User: How does this starting antibody Fv sit on its target, an acyl carrier protein from Nocardiaceae?

Target: MATQFTLEDLRRILREGSGDSAGLDGDFAEIEFETLGYESLALLETTSRIKREFGVTLDDDAVVAATTPQQLVDLVNTALLADAQAP

Starting design: VH: EVQLVQSGAEVKKPGASVKVSCKASGYTFTTFLMYWVRQAPGQGLEWIGEIFPNNLETNFNEKFKSRATLTVDTSTSTAYLELSSLRSEDTAVYYCARGGYGEYWGQGTLVTVSS VL: DIQMTQSPSSLSASVGDRVTITCKASQNIDSMLAWFQQKPGKAPKGLIYSASSLQSGVPSRFSGSGSGTDFTLTISSLQPEDFATYYCQQSYDDTWTFGQGTKVEIK

Modelled complex:
């Protein structure tokens, strides 16, 4: 079974790469990144780490369009789905 | 299932070049980066470099940067490592790998460089 | 380049032993460290990614810990199939590096 990318993975990566936010301690899935205090450069760093840790490529335009943690998690898992659904 | 199948063993003289192929199947080739590692006899693992098949960007270990070329052919889902100006210390098993999540490795290709 | 130093270079152990292998980075790499297992004549196999996350299908007797510069791979109860060489690898920068390896042998 393929490993999936989780909100806990994203919480860790955000803290390590871009610093802590009080909003990360609770249910943060639907809180916009801007509201959590993460700017575009922080999100580029976060996606760069995801690409390196999970070995996946992400569409840059889709990354920019992902404004909440859940949307980014969904984007990463969609990319990983190619492995889980391979014939 | 994901498979990485490499080309067969090679014997080369110093100064020659070698090109190792790595044919991928069982996943969307352009979604995952491919990297190359080698292992000299009795030695540890040494990262050579990586290629992102979707946009062809590469990163290399500085040791190999002037001699290594990484390419892909997306129509055949195949990655290639070419190493030029071979020396006896380049004798090793060369592996391709799809890295990170759900990591998969090729079976290895022995390249022997002898005078 | 970020240097990855493993300790010990080799160890002898018996089935059932608890085995601990350490990996030290020359600079902070956060949690961007993976562990690999390699048996003779075989390609490496990923065990741990992101310092502590098990790869799919890896037995729970394997665990990883650490962040920053000091990392540990632990095998809680060594099994016959665990005699192998183990490598750590950082993915923090664009130039990945492996540790030199730790060979786990039968006592």
């Amino acid at each position: 079974m393929a490993t999936q990318f989780t909100l806990e993975d994203l919480r860790r990566i955000l803290r390590e790469g871009s610093g802590d936010s009080a909003g990360l301690d609770g249910d943060f899935a639907e809180i916009e990144f801007e509201t959590l205090g993460y700017e575009s450069l922080a999100l580029l760093e976060t996606t760069s780490r995801i690409k390196r840790e999970f070995g996946v490529t992400l569409d840059d335009d889709a990354v920019v369009a992902a404004t909440t943690p859940q949307q980014l998690v969904d984007l990463v898992n969609t990319a990983l789905l190619a492995d889980a659904q391979a014939p | 299932e994901v498979q990485l199948v490499q080309s067969g063993a090679e014997v080369k003289k110093p100064g020659a070049s070698v090109k190792v192929s790595c044919k991928a199947s069982g996943y969307t080739f352009t979604t995952f980066l491919m990297y190359w590692v080698r292992q000299a006899p009795g030695q540890g693992l040494e990262w050579i470099g990586e290629i992102f098949p979707n946009n062809l960007e590469t990163n290399f270990n500085e040791k190999f940067k002037s001699r290594a070329t990484l390419t892909v052919d997306t129509s055949t889902s195949t990655a290639y490592l070419e190493l030029s100006s071979l020396r006896s210390e380049d004798t090793a098993v060369y592996y391709c790998a799809r890295g990170g999540y759900g990591e998969y490795w090729g079976q290895g290709t022995l390249v022997t460089v002898s005078s | 380049d970020i240097q990855m130093t493993q300790s010990p270079s080799s160890l002898s152990a018996s089935v059932g032993d608890r085995v601990t292998i350490t990996c030290k980075a020359s600079q902070n790499i956060d949690s961007m460290l993976a562990w690999f297992q390699q048996k003779p004549g075989k390609a490496p196999k990923g065990l741990i990614y992101s310092a502590s996350s098990l790869q799919s299908g890896v037995p729970s007797r394997f665990s990883g810990s650490g962040s920053g510069t000091d990392f540990t791979l632990t095998i809680s109860s060594l099994q016959p199939e665990d005699f192998a060489t183990y490598y750590c690898q950082q993915s923090y920068d664009d130039t990945w590096t492996f540790g030199q390896g730790t060979k786990v042998e039968i006592k």

Advisor: All structures and binding effects here are computed predictions, not experimental findings. Numbering is sequential along each chain; residues marked VH or VL are the binder's, and the rest are the target's.

VH Thr31, Leu33 and Tyr101 form backbone hydrogen bonds with the target's Thr57, Gly55 and Phe54, respectively. VH Phe32 rests against Val56, Leu80 and Asp83, and VH Glu50 pairs with Arg52. VL meets a charged patch comprising Arg12, Glu16, Arg49 and Glu53.

User: The first trial puts tyrosine in place of VH Phe32, aspartate in place of VL Ser91 and tryptophan in place of VL Tyr92. Should it keep, gain or lose binding?

Advisor: It is predicted to lose binding. No reliable pose emerges, so the new contacts are unknown. Tyrosine's hydroxyl may suit the nonpolar Val56 and Leu80 poorly, but either VL swap near Arg52 could be responsible.

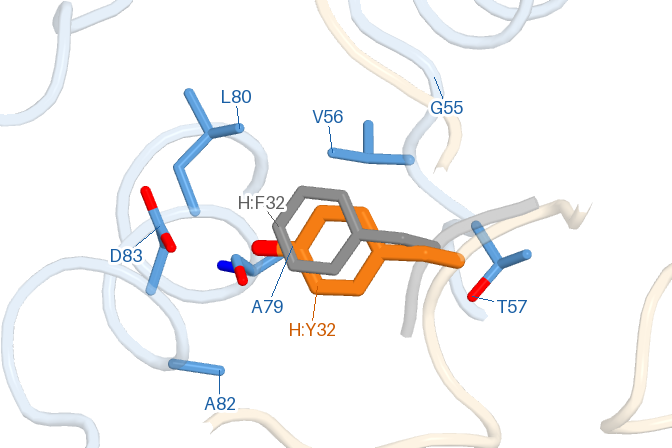
Tyrosine in place of VH Phe32 near Val56 and Leu80, overlaid on the earlier pose, with the old side chain gray, the new orange and target residues blue. In every panel, a dashed line is a polar contact in that particular model; some don't hold up in repeat predictions, and the text doesn't count them.

User: Would valine in place of VH Thr30, leucine in place of VH Tyr101 and phenylalanine in place of VL Tyr49 beat the working design?

Advisor: Probably not; it is predicted to fall short. Both tyrosines lie against Phe54, so changing them together may disturb that packing, though the model finds no dependable pose to check.

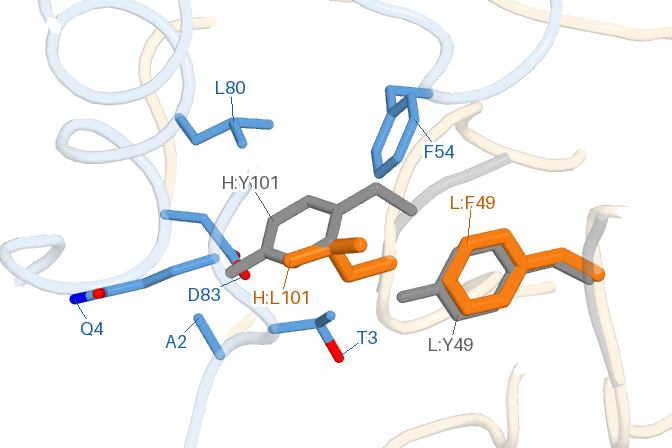
Leucine at VH 101 and phenylalanine at VL 49 near Thr3 and Phe54, overlaid on the earlier pose.

User: Would tyrosine in place of VH Phe32, asparagine in place of VH Gly100 and serine in place of VH Tyr101 compromise the hold?

Advisor: Yes, the prediction is a looser hold, again with an uncertain pose. Serine offers little surface to Thr3 and Phe54, and asparagine may crowd the loop. The starting design remains the working design.

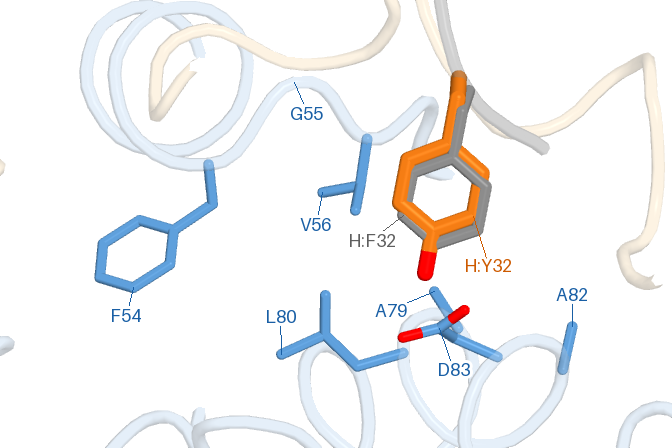
Tyrosine at VH 32 near Val56, Leu80 and Asp83, overlaid on the earlier pose.

User: How would tryptophan in place of VH Phe52 and arginine in place of VL Ser53 change the interaction?

Advisor: They are predicted to strengthen it, and both enter the working design. Phenylalanine only grazes Thr57, whereas the larger ring covers Lys51, Gly55 and Val56. Arginine reaches where serine does not, forming a salt bridge with Asp9 and a hydrogen bond to Gln4's backbone. Either could drive the gain.

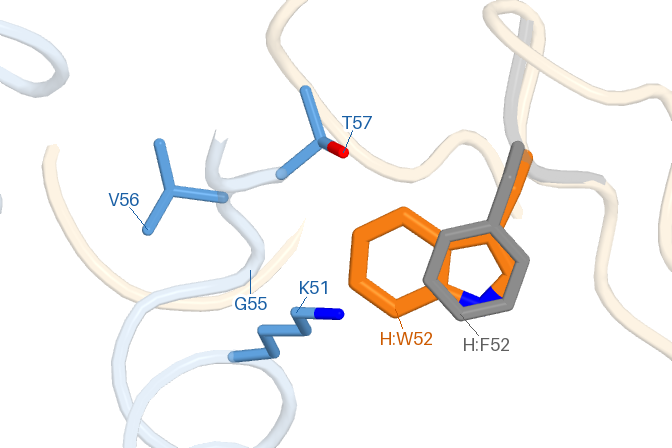
Tryptophan at VH 52 beside Lys51, Gly55, Val56 and Thr57.

User: Which way does binding move with phenylalanine in place of VH Tyr27, serine in place of VL Asp30 and tyrosine in place of VL Arg53?

Advisor: Downward, in the model. Serine gives up aspartate's salt bridge with Arg49, and tyrosine loses arginine's bonds to Asp9 and Gln4. Those losses plausibly matter most, since VH 27 stays peripheral.

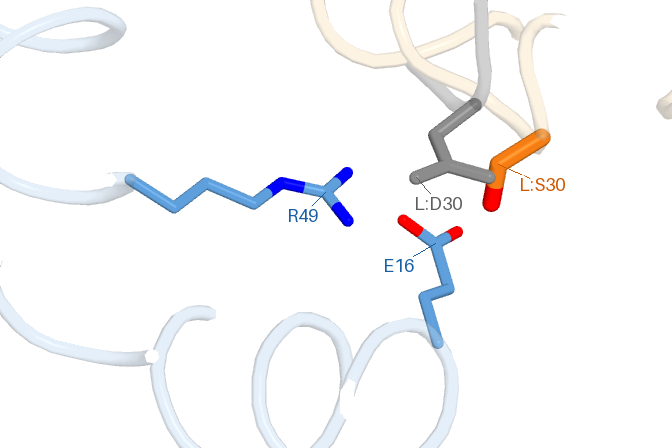
Serine at VL 30 near Glu16 and Arg49.

User: With arginine in place of VH Gly99 and isoleucine in place of VH Tyr101, is binding kept, gained or lost?

Advisor: It is predicted to be kept, and neither swap is adopted. Arginine adds packing on Gly55. Isoleucine still meets Phe54 and Leu80, but tyrosine's backbone bond to Phe54 disappears, so gains and losses may cancel.

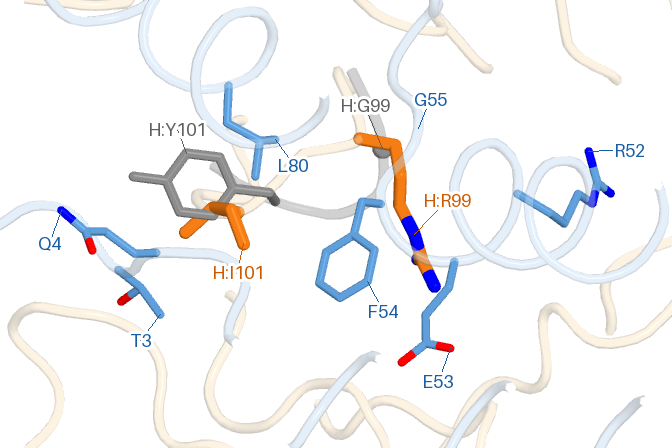
Isoleucine at VH 101 and arginine at VH 99 near Thr3, Phe54 and Gly55.

User: Would isoleucine in place of VH Tyr101 with leucine in place of VL Asp30 outdo the working design?

Advisor: Most likely yes, by the prediction, and both carry forward. Isoleucine lies against Thr3 and Phe54. Leucine forfeits the Arg49 salt bridge but touches Glu16 without aspartate's like-charge repulsion. That relief may help, although serine also removes the charge in a losing trial, so leucine's packing could matter too.

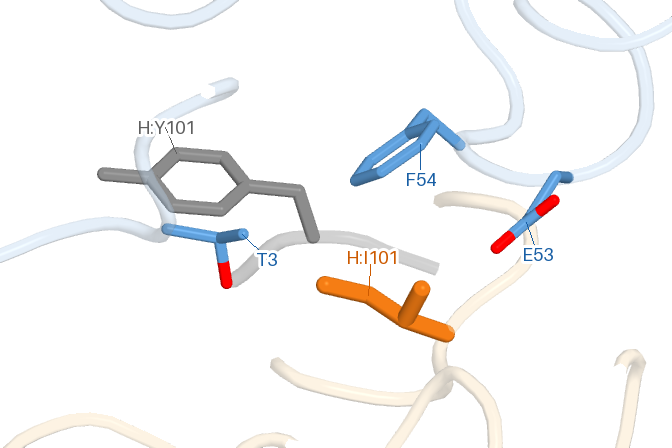
Isoleucine at VH 101 near Thr3 and Phe54, with the old binder overlaid on the new pose.

User: Would serine in place of VH Asn54, tyrosine in place of VL Arg53 and serine in place of VL Asp94 loosen the hold?

Advisor: Yes, it is expected to loosen. VH Ser54 gains a hydrogen bond to Thr57, and VL 94 retains its backbone bond to Arg52. Tyrosine leans on Arg12 but abandons Asp9 and Gln4, again suggesting that arginine suits this spot.

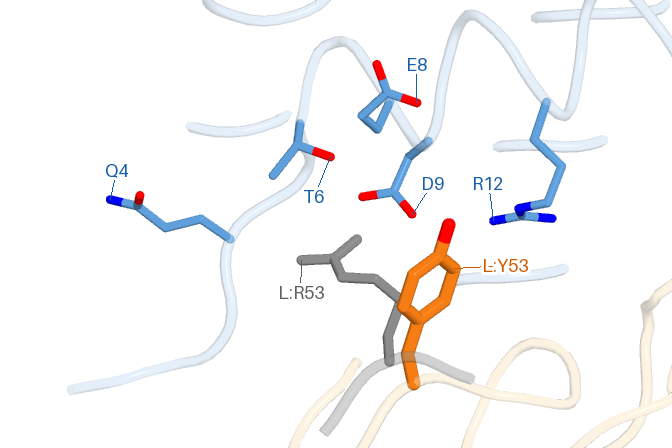
Tyrosine at VL 53 near Gln4, Asp9 and Arg12.

User: How would arginine in place of VH Gly99, glutamate in place of VL Gln55 and glycine in place of VL Trp96 affect the interaction?

Advisor: They should strengthen it, according to the model, and all join the working design. Arginine lies along Phe54 and Gly55, which glycine only brushes, and VH Ile101 gains Gln4 and Leu80. The added packing may outweigh losing glutamine's hydrogen bond to Thr3 and tryptophan's contact with Arg52.

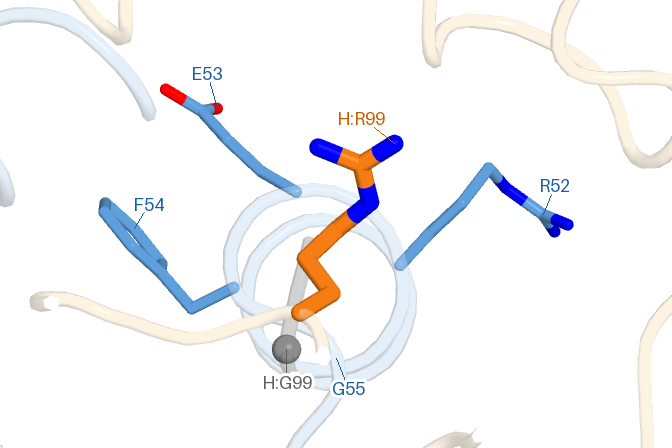
Arginine at VH 99 beside Phe54 and Gly55.

User: In which direction does binding go with glutamate in place of VH Gly102, serine in place of VH Glu103 and arginine in place of VH Tyr104?

Advisor: Upward, as computed, so these carry forward. None steadily touches the target before or after, leaving no direct explanation. They may reposition the loop, since VH Arg99 now hydrogen-bonds to Arg52's backbone, despite their like charges.

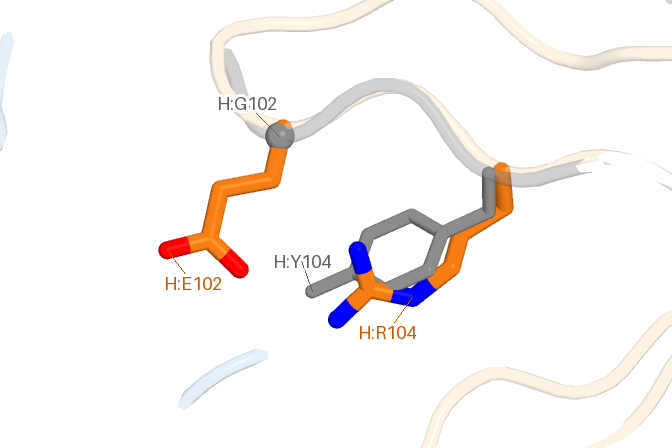
Glutamate at VH 102 and arginine at VH 104, with no target residue close enough to draw.

User: Does binding stay, rise or fall with leucine in place of VH Asn54 and glutamate in place of VL Met32?

Advisor: It is predicted to fall. Methionine fits against Arg49, Arg52 and Glu53. Glutamate pairs with Arg49 but brings negative charge beside Glu53, a possible penalty in this mixed patch. Leucine also has less contact with Thr57 than asparagine does.

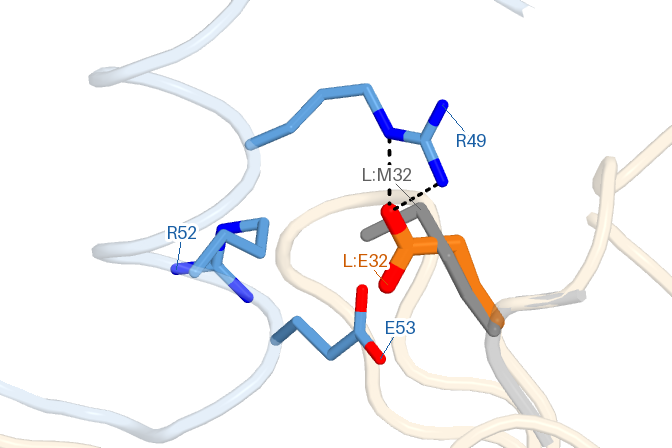
Glutamate at VL 32 among Arg49, Arg52 and Glu53.

User: Would a variant with arginine in place of VH Thr28 and asparagine in place of VH Ile101 come out ahead?

Advisor: Probably not; they are predicted to be even, so the working design stands. Arginine only skims the area around Asp83. Asparagine keeps Phe54, and its hydrogen bond to Thr3's backbone may offset the packing lost on Thr3, Gln4 and Leu81.

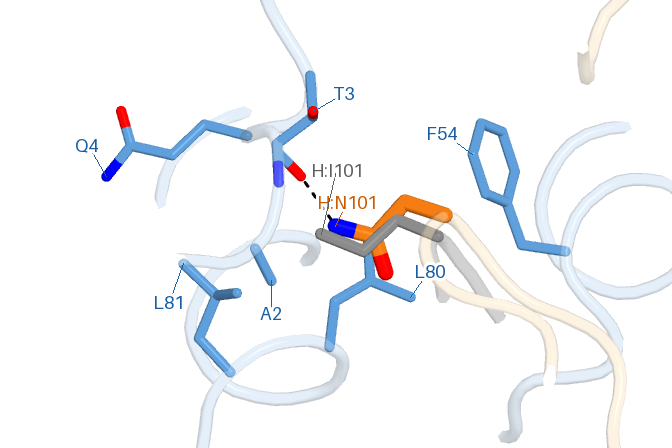
Asparagine at VH 101 near Thr3, Gln4, Phe54 and Leu81.

User: Would lysine in place of VL Ser91 and alanine in place of VL Tyr92 compromise the hold?

Advisor: Yes, it is likely weaker in the model. Both positions only brush Arg52 before and after, so their contacts explain little. The effect may be indirect: VL Met32 loses Arg52, and VL Arg53 loses its bond to Gln4.

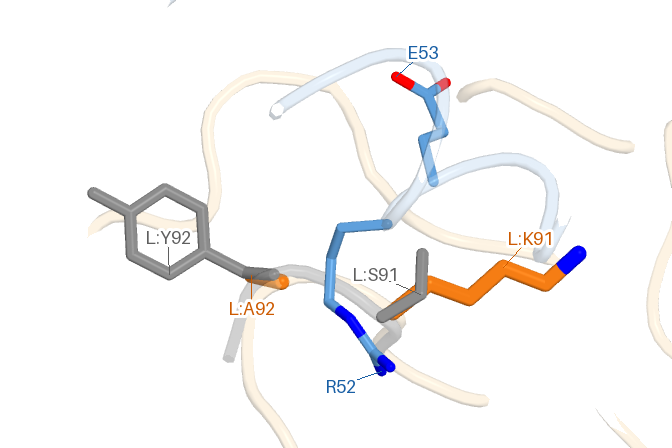
Lysine at VL 91 and alanine at VL 92 near Arg52 and Glu53.

User: What would tryptophan in place of VH Phe32 and threonine in place of VH Ile101 do to the interaction?

Advisor: They are expected to weaken it. Tryptophan adds bulk but meets the same Val56 and Leu80, while neighboring VH Thr31 loses Ala79. Threonine retains only Phe54, without asparagine's potentially compensating hydrogen bond. Either swap may be costly.

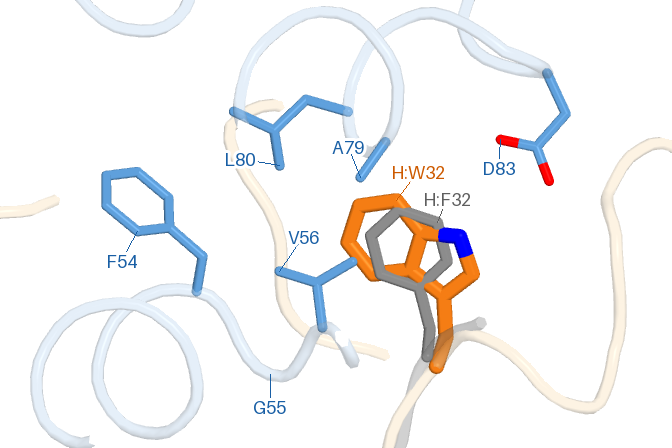
Tryptophan at VH 32 near Val56, Ala79 and Leu80.

User: Which way does binding shift with tryptophan in place of VH Tyr27, isoleucine in place of VH Thr28 and tryptophan in place of VL Tyr49?

Advisor: Downward, the model predicts. VH 27 stays marginal and isoleucine picks up Ala82, but VL Trp49 loses tyrosine's contact with Thr3. VH Arg99's packing and VH Gly100's backbone bond with Phe54 also vanish, suggesting that the larger ring crowds that loop.

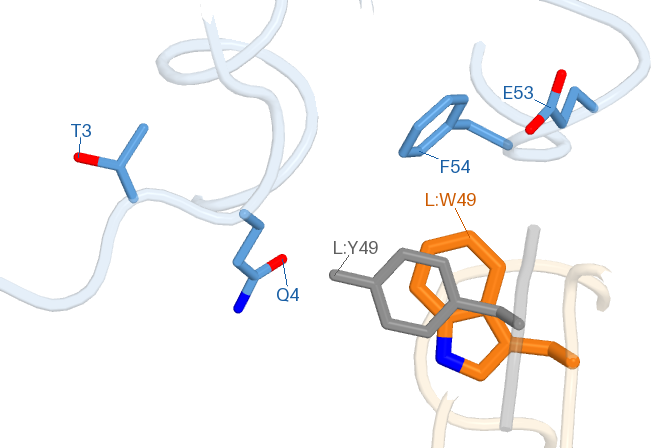
Tryptophan at VL 49 near Thr3 and Phe54.

User: Should proline in place of VH Phe32 and lysine in place of VH Trp52 keep, gain or lose binding?

Advisor: A large loss is predicted, with no trustworthy pose. Both rings flanking Val56 are gone. Proline may also distort the backbone between VH Thr31 and Leu33, which hydrogen-bond to Thr57 and Gly55.

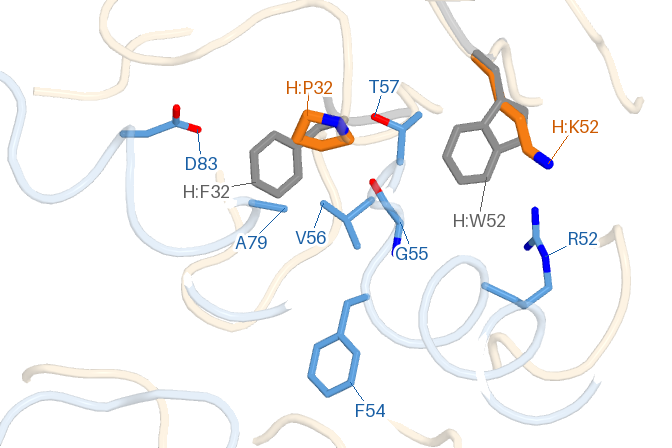
Lysine at VH 52 and proline at VH 32 near Gly55, Val56 and Thr57, overlaid on the earlier pose.

User: Which design is best overall, and what does this target want?

Advisor: The working design from the tenth trial is predicted to bind far better than the start, with a confidently modelled interface.

Final design: VH: EVQLVQSGAEVKKPGASVKVSCKASGYTFTTFLMYWVRQAPGQGLEWIGEIWPNNLETNFNEKFKSRATLTVDTSTSTAYLELSSLRSEDTAVYYCARRGIESRWGQGTLVTVSS VL: DIQMTQSPSSLSASVGDRVTITCKASQNILSMLAWFQQKPGKAPKGLIYSASRLESGVPSRFSGSGSGTDFTLTISSLQPEDFATYYCQQSYDDTGTFGQGTKVEIK

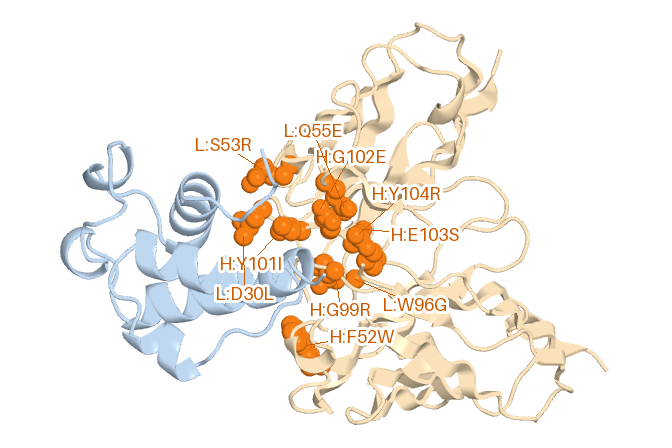
The final complex, with the target pale blue, the binder pale orange and side chains that differ from the start as orange spheres.

The predictions favor gripping the target's Phe54 to Thr57 stretch through backbone hydrogen bonds from VH Thr31, Leu33 and Gly100. Around these, they favor aromatic packing from VH Phe32, VH Trp52 and VL Tyr49, and the long side chain of VH Arg99. VH 101 suits isoleucine, though asparagine with its hydrogen bond appears tolerated.

Charges seem best where they have a clear partner: VL Arg53 with Asp9, and VH Glu50 with Arg52. The mixed patch of Glu16, Arg49 and Glu53 appears to prefer uncharged VL Leu30 and Met32.

The predictions argue against acids at those two positions, tyrosine at VL 53, tryptophan at VL 49, and replacing VH Phe32 or Trp52. Every trial combines swaps, so these individual preferences remain inferences.